A tyrosine sits in the middle of a helical surface on the target, a YlxR domain-containing protein. A nanobody meets this surface mainly through its CDR2 and CDR3 loops. Every structure here is computed, so read each binding outcome as a prediction, not a measurement.

Target sequence: MNEKNNYSRKCVVTNKIFPIDELIRFDYNKIENKVTLDLEKNKKGRGCYLLNNQELWTIFFSKKCLNRSFKTNLSSKDYEVLYKELEEVLWRKKQTE

Starting nanobody: EVQLVESGGGLVQPGGSLRLSCAASGRTGDTYSMGWYRQAPGKGRELVAGINSVFDSTGYADSVKGRFTISRDNAKNTLYLQMNSLRPEDTAVYYCAFSRLIPLRIRASDVNYWGQGTLVTVSS

Here is the predicted structure of the unmutated complex.
């Protein structure tokens, strides 16, 4: 599916609005109490967005920004899983751009 | 504010092993990443392996996966690179890198501090 996304969301770190194409989406499934990386932006849970900027990653992970946004107590292990998945994406994107 | 001193480079035959060390001193703080880059003659610096202080997560370039292992000793502020099954194409100057960013795959220009480099030569 090649639909264009023509909307904007707030970055959880900066609180500024950016086009959806510039943002990384995290999806919270409240029933499972589970957060996942949503690269295709098609999951149905509550969203939280992070500007795709490596400088913001340090703040995002060290201050556990998803915990406040989703009102849940994600562990350091939960963040490690998300971090590893996101890091792999950056390795791949840097090679193709 | 941070100084990095590499050691452990040398001449080794193909299939051999070396262990590189990088002693860090100064004001590192608690949130950072460190890694090893290498630069072969006539080429740019490429990321070999990285580790961050927050999760101790590690990452490796595809060319070294399974052969190289990055680790650190927090008590000694020392970063290590164990290099096994060395090949001639691993010949390069290896640089220790320190970044105040935690993603491991950063541009060389985003590195805050570099060591002087240690030469690794893999040759018959």
């Amino acid at each position: 599916m090649n639909e264009k996304n023509n909307y904007s969301r707030k970055c959880v770190v900066t609180n500024k609005i950016f086009p959806i194409d510039e943002l990384i989406r995290f999806d919270y499934n409240k029933i499972e109490n589970k957060v996942t990386l949503d690269l295709e932006k098609n999951k149905k849970g509550r969203g939280c967005y992070l500007l795709n900027n490596q400088e913001l990653w340090t703040i995002f992970f060290s201050k556990k920004c998803l915990n406040r946004s989703f009102k849940t107590n994600l562990s350091s292990k939960d963040y490690e899983v998300l971090y590893k998945e996101l890091e792999e994406v950056l390795w791949r994107k840097k090679q193709t751009e | 504010e941070v100084q990095l001193v590499e050691s452990g480079g040398g001449l080794v035959q193909p299939g051999g092993s070396l262990r590189l060390s990088c002693a860090a001193s100064g004001r590192t703080g608690d949130t950072y990443s460190m890694g090893w880059y290498r630069q072969a003659p006539g080429k740019g610096r490429e990321l070999v392996a990285g580790i961050n202080s927050v999760f101790d997560s590690t990452g490796y370039a595809d060319s070294v996966k399974g052969r190289f292992t990055i680790s650190r000793d927090n008590a000694k502020n020392t970063l290590y690179l164990q290099m096994n099954s060395l090949r001639p194409e691993d010949t390069a100057v290896y640089y220790c890198a320190f970044s105040r960013l935690i993603p491991l795959r950063i541009r060389a220009s985003d590195v805050n501090y570099w060591g002087q480099g240690t030469l690794v030569t893999v040759s018959s």

Residues are numbered sequentially along each chain, not by an antibody scheme. Each round mutates the baseline, the best nanobody so far.

In the binder, Ser57 of CDR2 rests on target Tyr83, and Leu101 of CDR3 on target Glu55. If Ser57Leu/Leu101Ile were built, would it bind better than the starting design? Probably not: they are predicted to be about even, and the baseline stays. Leu57 adds a contact with target Lys84, while Ile101 still lies against Glu55, so the interface chemistry appears little changed.

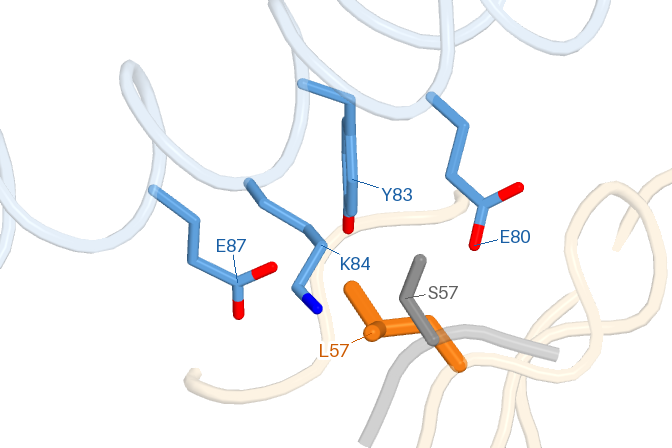
Ser57Leu beside target Glu80, Tyr83, Lys84 and Glu87, with the old side chain gray, the new one orange and target residues blue. Only one of the repeated predictions is pictured each time, with dashes for its possible hydrogen bonds; the discussion ignores those that don't recur across predictions.

The binder's Phe55, in CDR2, lies against target Phe61, Tyr79, Glu80 and Tyr83, while its Pro103, in CDR3, touches target Gln54 and Trp57. Would Phe55Trp/Pro103Phe bind more weakly or more strongly? More strongly, by prediction, and it becomes the baseline. Trp55 keeps the old contacts and hydrogen bonds to target Ser76, which a phenylalanine ring cannot do. Phe103 touches Gln54, and its backbone bonds to Tyr83, though binder Asn52 loses its own bond to that tyrosine. Either mutation could account for the gain.

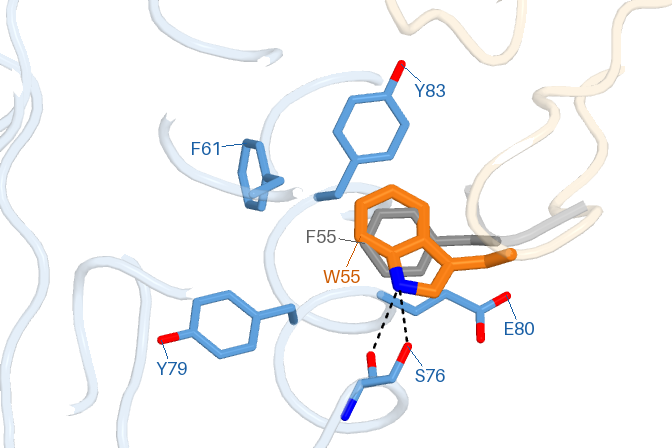
Phe55Trp among target Phe61, Ser76, Tyr79, Glu80 and Tyr83.

Binder Ser57 now hydrogen bonds to target Glu80, and Phe103 meets target Gln54 and Tyr83. Further along CDR3, Arg105 forms salt bridges with target Glu87 and Glu88 and leans on Trp91. Would Ser57Gly/Phe103Leu/Arg105Met leave binding unaffected? No, predicted binding drops sharply. The variant has no reliable bound arrangement, so the loss of polar side chains at 57 and 105 is only a possible cause.

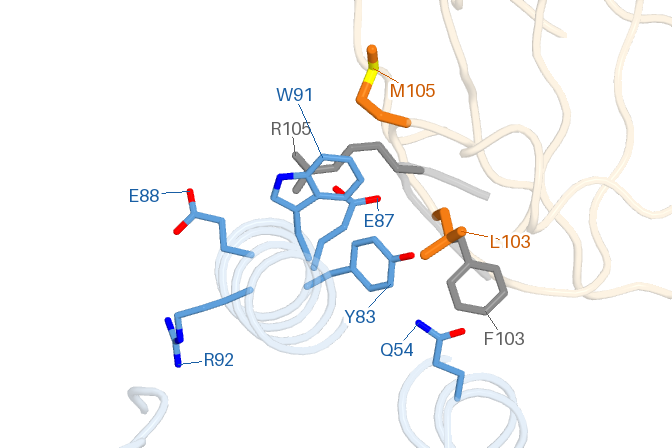
Arg105Met and Phe103Leu near target Gln54, Tyr83, Glu87, Glu88 and Trp91.

Binder Leu101 started out against the acidic Glu55 of the target. Does Leu101Asn weaken binding? No, it is predicted to strengthen it greatly, and it joins the baseline. Asn101 hydrogen bonds to target Thr58, and the nanobody shifts. Its Asn52 regains the bond to Tyr83, and its Phe103 settles among target Trp57, Phe61, Tyr83, Leu86, Glu87 and Leu90. A small amide probably suits this polar spot better than a hydrocarbon, and the repositioning may add to the benefit.

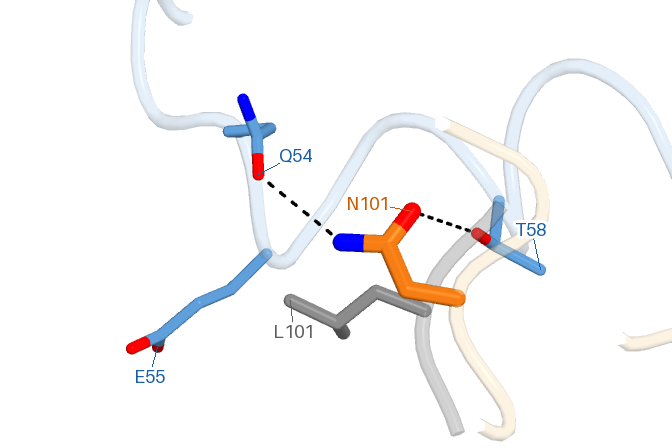
Leu101Asn beside target Gln54, Glu55 and Thr58.

Binder Trp55 bonds to target Ser76, and Ile102 in CDR3 fits against target Thr58, Phe61 and Tyr83. Binder Arg105 now bonds to the target backbone at Leu90, Trp91 and Lys93. Is Trp55Leu/Ile102Val/Arg105Ser helpful, harmful or neutral? Very harmful, the prediction says. No dependable complex emerges. Every side chain shrinks, plausibly removing too much contact surface, but the blame cannot be divided.

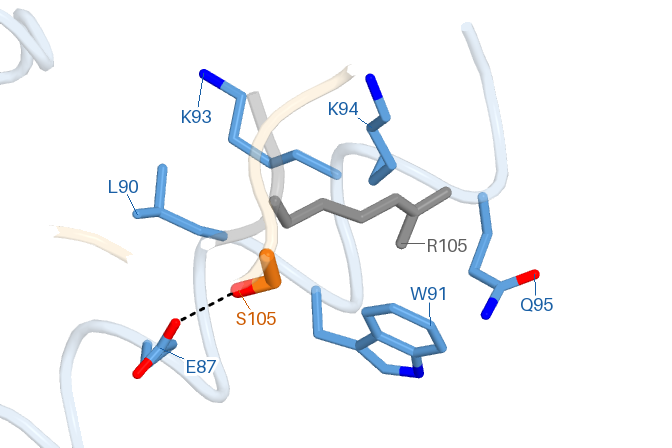
Arg105Ser near target Glu87, Leu90, Trp91, Lys93 and Lys94.

The backbone of binder Ile102 also hydrogen bonds to target Thr58 and Tyr83, and Arg105 lies along target Leu90 and Trp91. Would Ile102Tyr/Arg105Val, once made, beat the baseline? Probably not; it is expected to fall far short. Tyr102 loses the backbone bond to Thr58 and the packing against Tyr83, perhaps because its ring is too bulky. Val105 still touches Leu90 and Trp91, but its side chain cannot bond to the target backbone.

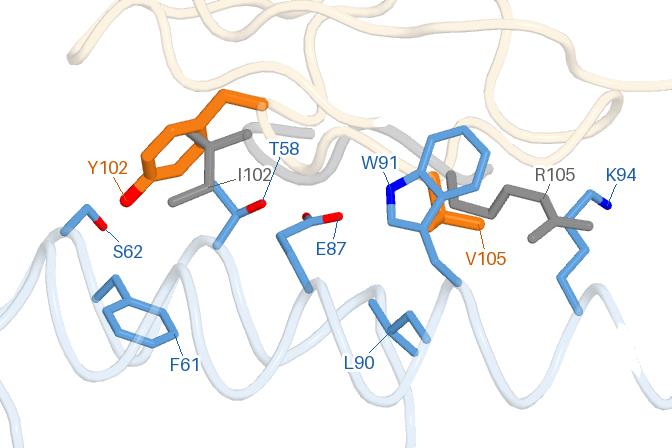
Arg105Val and Ile102Tyr with target Thr58, Phe61, Glu87, Leu90 and Trp91.

The binder's Gly59, in CDR2, only grazes target Trp91, and its Arg100, in CDR3, hardly reaches target Thr58. Would Gly59Asn/Arg100Tyr give weaker or stronger binding? Much weaker, as modelled. Neither new residue makes more than a glancing contact, while the binder's framework Leu47 parts from Trp91 and its Ser57 from Tyr83. Contacts at the mutated positions do not explain the drop, which may be indirect.

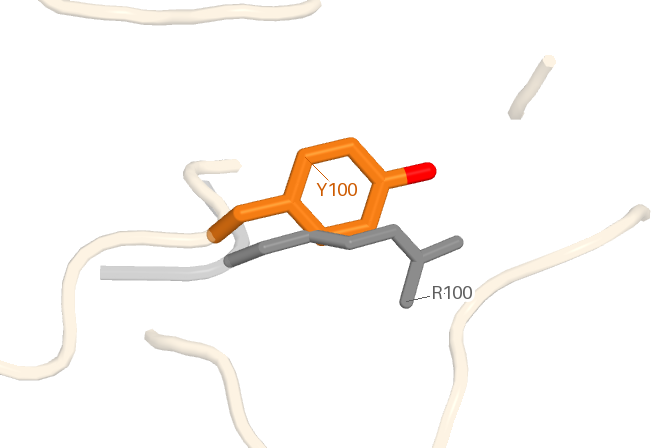
Arg100Tyr, with no target residue close enough to be drawn.

Binder Asn101 bonds to target Thr58, whereas Ala108 in CDR3 has no lasting target contact. Is it true that Asn101Gly/Ala108Thr would make no difference? No, computed binding falls steeply. Gly101 merely brushes Thr58, Thr108 finds no steady partner, and binder Phe103 loses target Phe61 and Leu86. The missing hydrogen bond and glycine's flexibility may unsettle the loop.

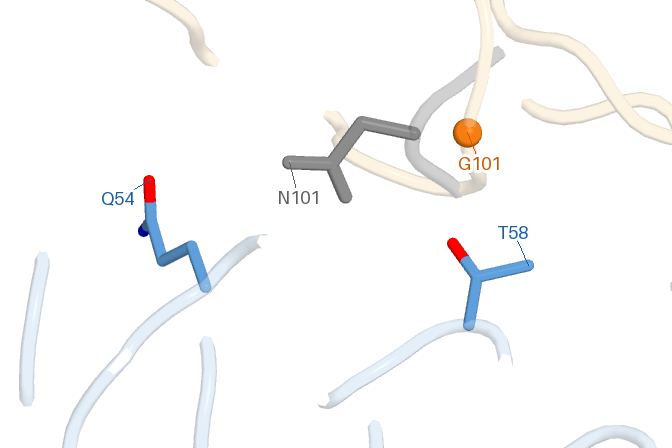
Asn101Gly beside target Gln54 and Thr58.

Besides bonding to Ser76, binder Trp55 covers target Tyr79, Glu80 and Tyr83, while Arg100 just skims target Thr58. Does Trp55Asp/Arg100Lys weaken binding? Yes, severely, according to the prediction. The variant cannot be placed with confidence. Lysine preserves the charge at 100, so the likelier cause is Asp55, which removes the ring and would bring a negative charge near Glu80.

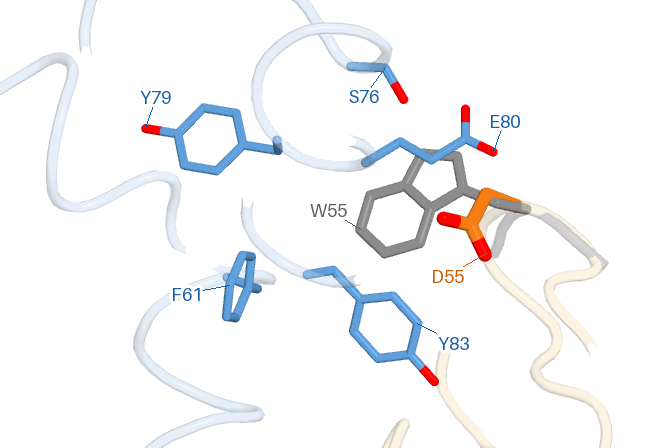
Trp55Asp, laid onto the earlier design's pose, with target Phe61, Ser76, Tyr79, Glu80 and Tyr83.

In CDR3, Ile102 sits against target Thr58, Phe61 and Tyr83, Leu104 holds target Glu87 by packing and a backbone bond, and Arg107 has no steady partner. Does Ile102Tyr/Leu104Arg/Arg107Asp help, hurt or do neither? It hurts predicted binding badly, leaving no trustworthy structure to inspect. Tyrosine at 102 again accompanies a large loss, though the altered charges could matter as much.

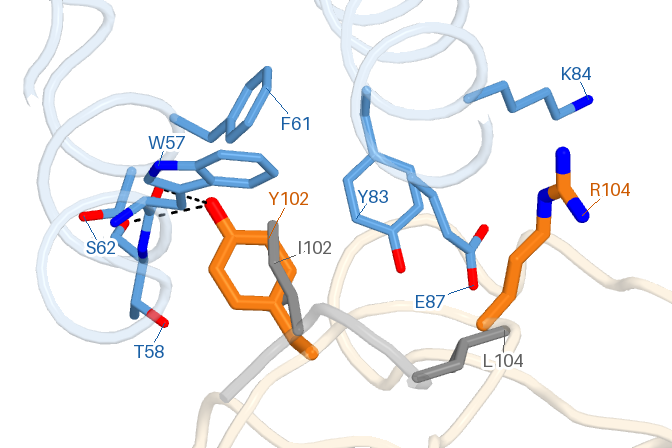
Ile102Tyr and Leu104Arg near target Trp57, Thr58, Phe61, Tyr83 and Glu87.

Binder Asn52, in CDR2, both touches target Tyr83 and hydrogen bonds to it. Assuming Asn52Met were built, would it outdo the baseline? Probably not; its predicted binding is far weaker. Met52 still touches the tyrosine, but the bond is gone, the nanobody shifts, and its Phe103 leaves target Trp57 and Phe61. This lone mutation suggests that the amide helps seat the wider interface.

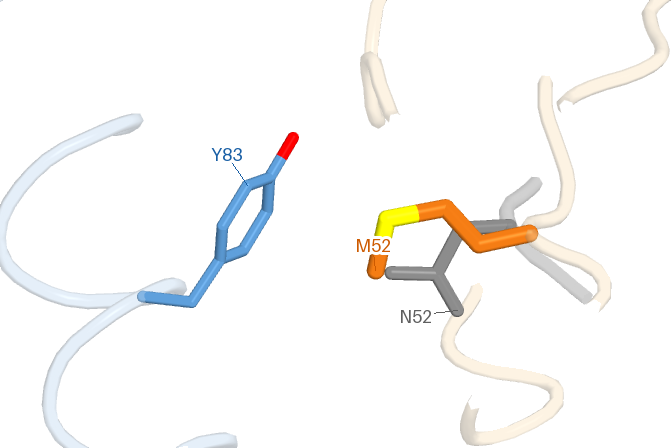
Asn52Met beside target Tyr83.

Binder Asn52 and Phe103 both meet target Tyr83, with Phe103 filling the largely hydrophobic patch around target Trp57, Phe61, Leu86 and Leu90. Would Asn52Phe/Phe103Asn bind more tightly or less? Far less tightly, by prediction, and no convincing complex forms. The exchange probably mismatches both sites, putting a ring where a hydrogen bond was and an amide among nonpolar groups.

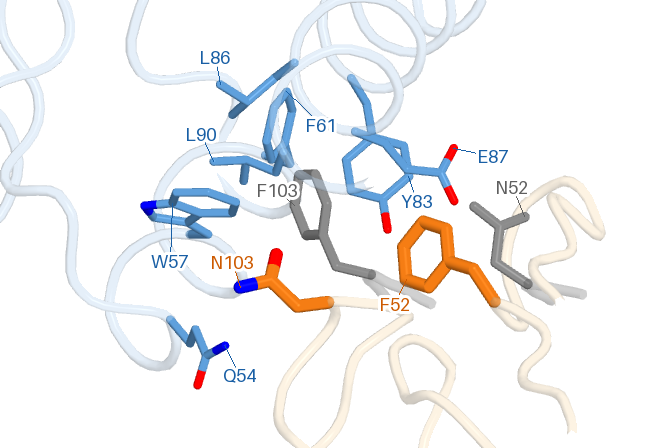
Phe103Asn and Asn52Phe with target Trp57, Phe61, Tyr83, Leu86 and Leu90.

Binder Ser57 touches target Tyr83, Ile102 meets target Thr58, Phe61 and Tyr83, and Arg105 runs along target Leu90 and Trp91. Would Ser57Thr/Ile102Leu/Arg105Gln leave binding as it is? No, binding is predicted to rise, and this becomes the baseline. Thr57 also reaches target Lys84, and Leu102 gives up Phe61 but keeps its backbone bonds. Gln105 lies against target Leu90, Trp91 and Lys94, with its backbone bonded to Gln54 and Glu87, and the binder's framework Asp62 bonds to target Gln95. Neutral glutamine may suit the nearby lysines better than arginine, but no single mutation can take the credit.

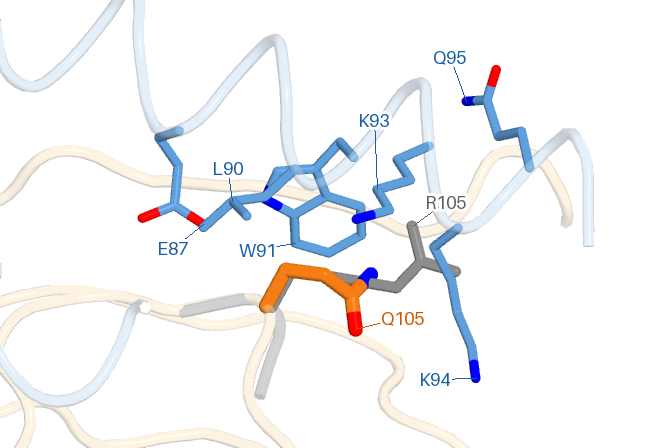
Arg105Gln near target Glu87, Leu90, Trp91, Lys94 and Gln95.

Binder Leu102 engages target Thr58 and Tyr83 through both side chain and backbone. Does Leu102Pro weaken binding? Yes, the expected loss is large, and the variant's position is uncertain. Proline lacks a backbone NH and restricts loop shape, either of which could disrupt the hydrogen bonding here.

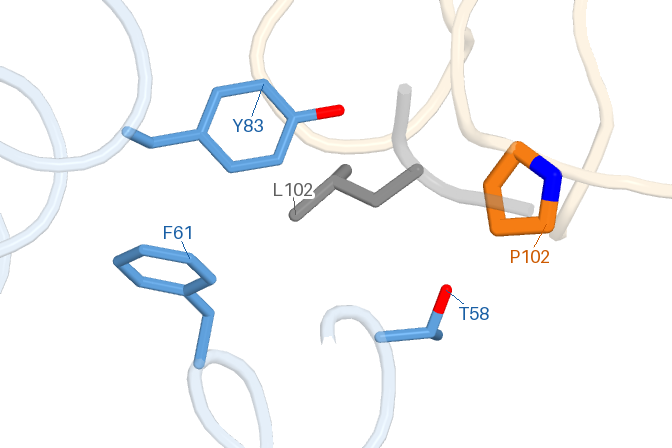
Leu102Pro beside target Thr58, Phe61 and Tyr83.

Binder Asn52 still bonds to target Tyr83, and Phe103 still occupies the hydrophobic patch. How does Asn52Thr/Phe103Val rate: helpful, harmful or neutral? Strongly harmful to computed binding, with no reliable fit to the target. Threonine is polar and valine nonpolar, like the residues they replace, but they may be too short to reach the same partners.

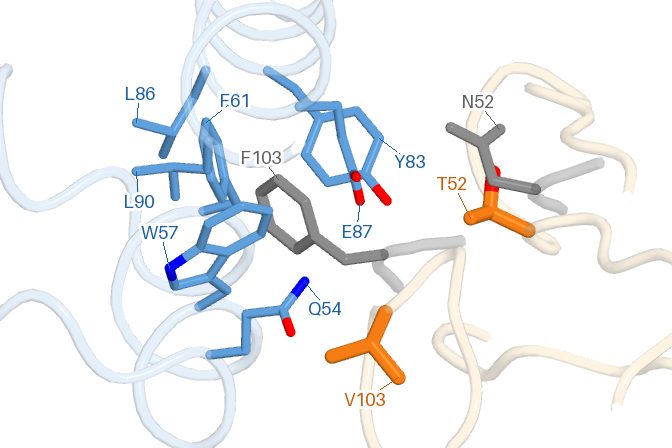
Phe103Val and Asn52Thr with target Trp57, Phe61, Tyr83, Leu86 and Leu90.

The side chain of binder Leu102 presses against target Thr58 and Tyr83. Would a Leu102Ser variant bind better than the baseline? Probably not; it is predicted to trail far behind, and its placement is unresolved. Serine keeps the backbone NH that proline lacks, so the nonpolar side chain apparently matters in its own right.

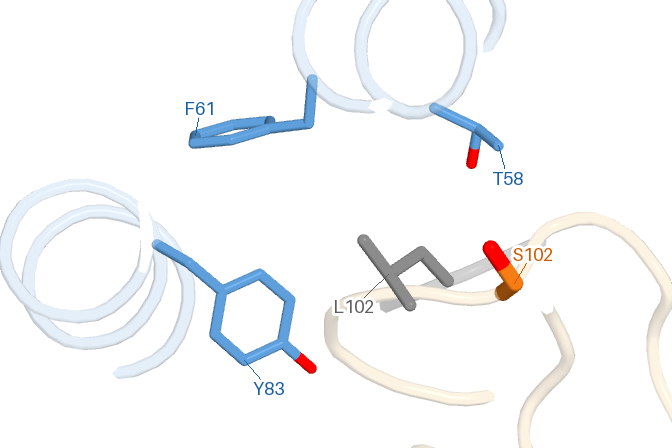
Leu102Ser, laid onto the earlier design's pose, with target Thr58, Phe61 and Tyr83.

Binder Asn101 bonds to target Thr58, close to where Phe103 nestles among the target's aromatic rings and leucines. Would Asn101His/Phe103Arg bind more weakly or more strongly? Much more weakly, as computed. His101 touches target Gln54 and Glu55 instead of bonding to Thr58. Arg103 meets target Gln54, Trp57 and Leu90 but misses the rest of the patch, which probably accommodates a charge poorly.

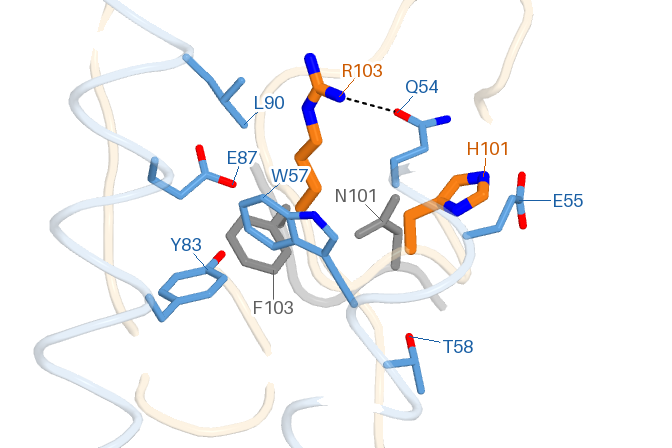
Phe103Arg and Asn101His near target Gln54, Glu55, Trp57, Thr58 and Leu90.

The binder's Thr31, in CDR1, lightly brushes target Thr58, its Asn101 bonds to that residue, and its Leu104 holds target Glu87. Is binding indifferent to Thr31Asp/Asn101Ser/Leu104Tyr? No, a steep drop is predicted. Yet Asp31 bonds to target Ser62, Ser101 still bonds to Thr58, and Tyr104 keeps Glu87. Binder Leu102 loses its packing on Tyr83, and binder Asp62 its bond to Gln95, but the contacts do not clearly explain so large a loss.

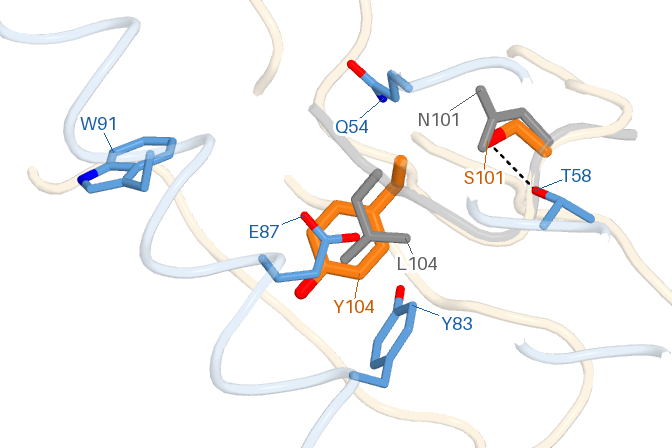
Leu104Tyr and Asn101Ser with target Gln54, Thr58, Tyr83, Glu87 and Trp91.

Binder Thr31 has only that faint contact with target Thr58. Does Thr31Leu weaken binding? No, predicted binding is about the same, and the baseline stays. Leu31 makes no steady contact, suggesting that this position lies at the margin of the interface.

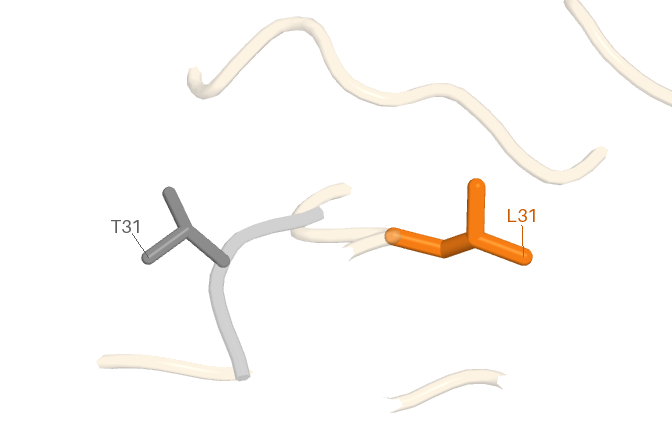
Thr31Leu, with the old binder laid onto the new pose and no target residue close enough to be drawn.

The best design overall carries Phe55Trp/Ser57Thr/Leu101Asn/Ile102Leu/Pro103Phe/Arg105Gln. Its interface is modelled with confidence, and it is predicted to bind far better than the starting nanobody.

Final sequence: EVQLVESGGGLVQPGGSLRLSCAASGRTGDTYSMGWYRQAPGKGRELVAGINSVWDTTGYADSVKGRFTISRDNAKNTLYLQMNSLRPEDTAVYYCAFSRNLFLQIRASDVNYWGQGTLVTVSS

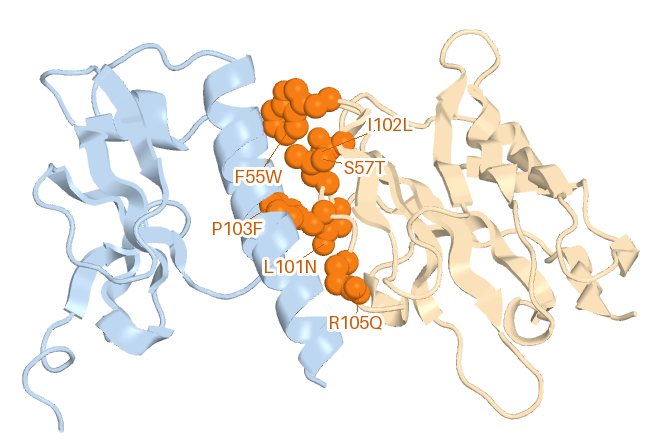
The final complex, with the target pale blue, the binder pale orange and side chains that differ from the start as orange spheres.

The predictions favor a binder that surrounds target Tyr83 from both loops. In CDR2, they favor asparagine at 52 to hydrogen bond to that tyrosine, and tryptophan at 55 to cover target Tyr79, Glu80 and Tyr83 while bonding to Ser76. Binder position 57 seems more tolerant, with threonine reaching target Lys84.

In CDR3, they favor asparagine at 101 for target Thr58, the only gain traced to a single mutation. Next to it they favor leucine or isoleucine at 102, with a backbone free to bond to Thr58 and Tyr83, and phenylalanine at 103 for the hydrophobic patch. Leucine at 104 and glutamine at 105 complete the interface along target Glu87, Leu90, Trp91 and Lys94.

Single mutations argue against methionine at binder position 52 and proline or serine at 102. With less certainty, since they came in combinations, the predictions also disfavor smaller or acidic residues at 55, tyrosine at 102, and smaller, polar or charged replacements for Phe103.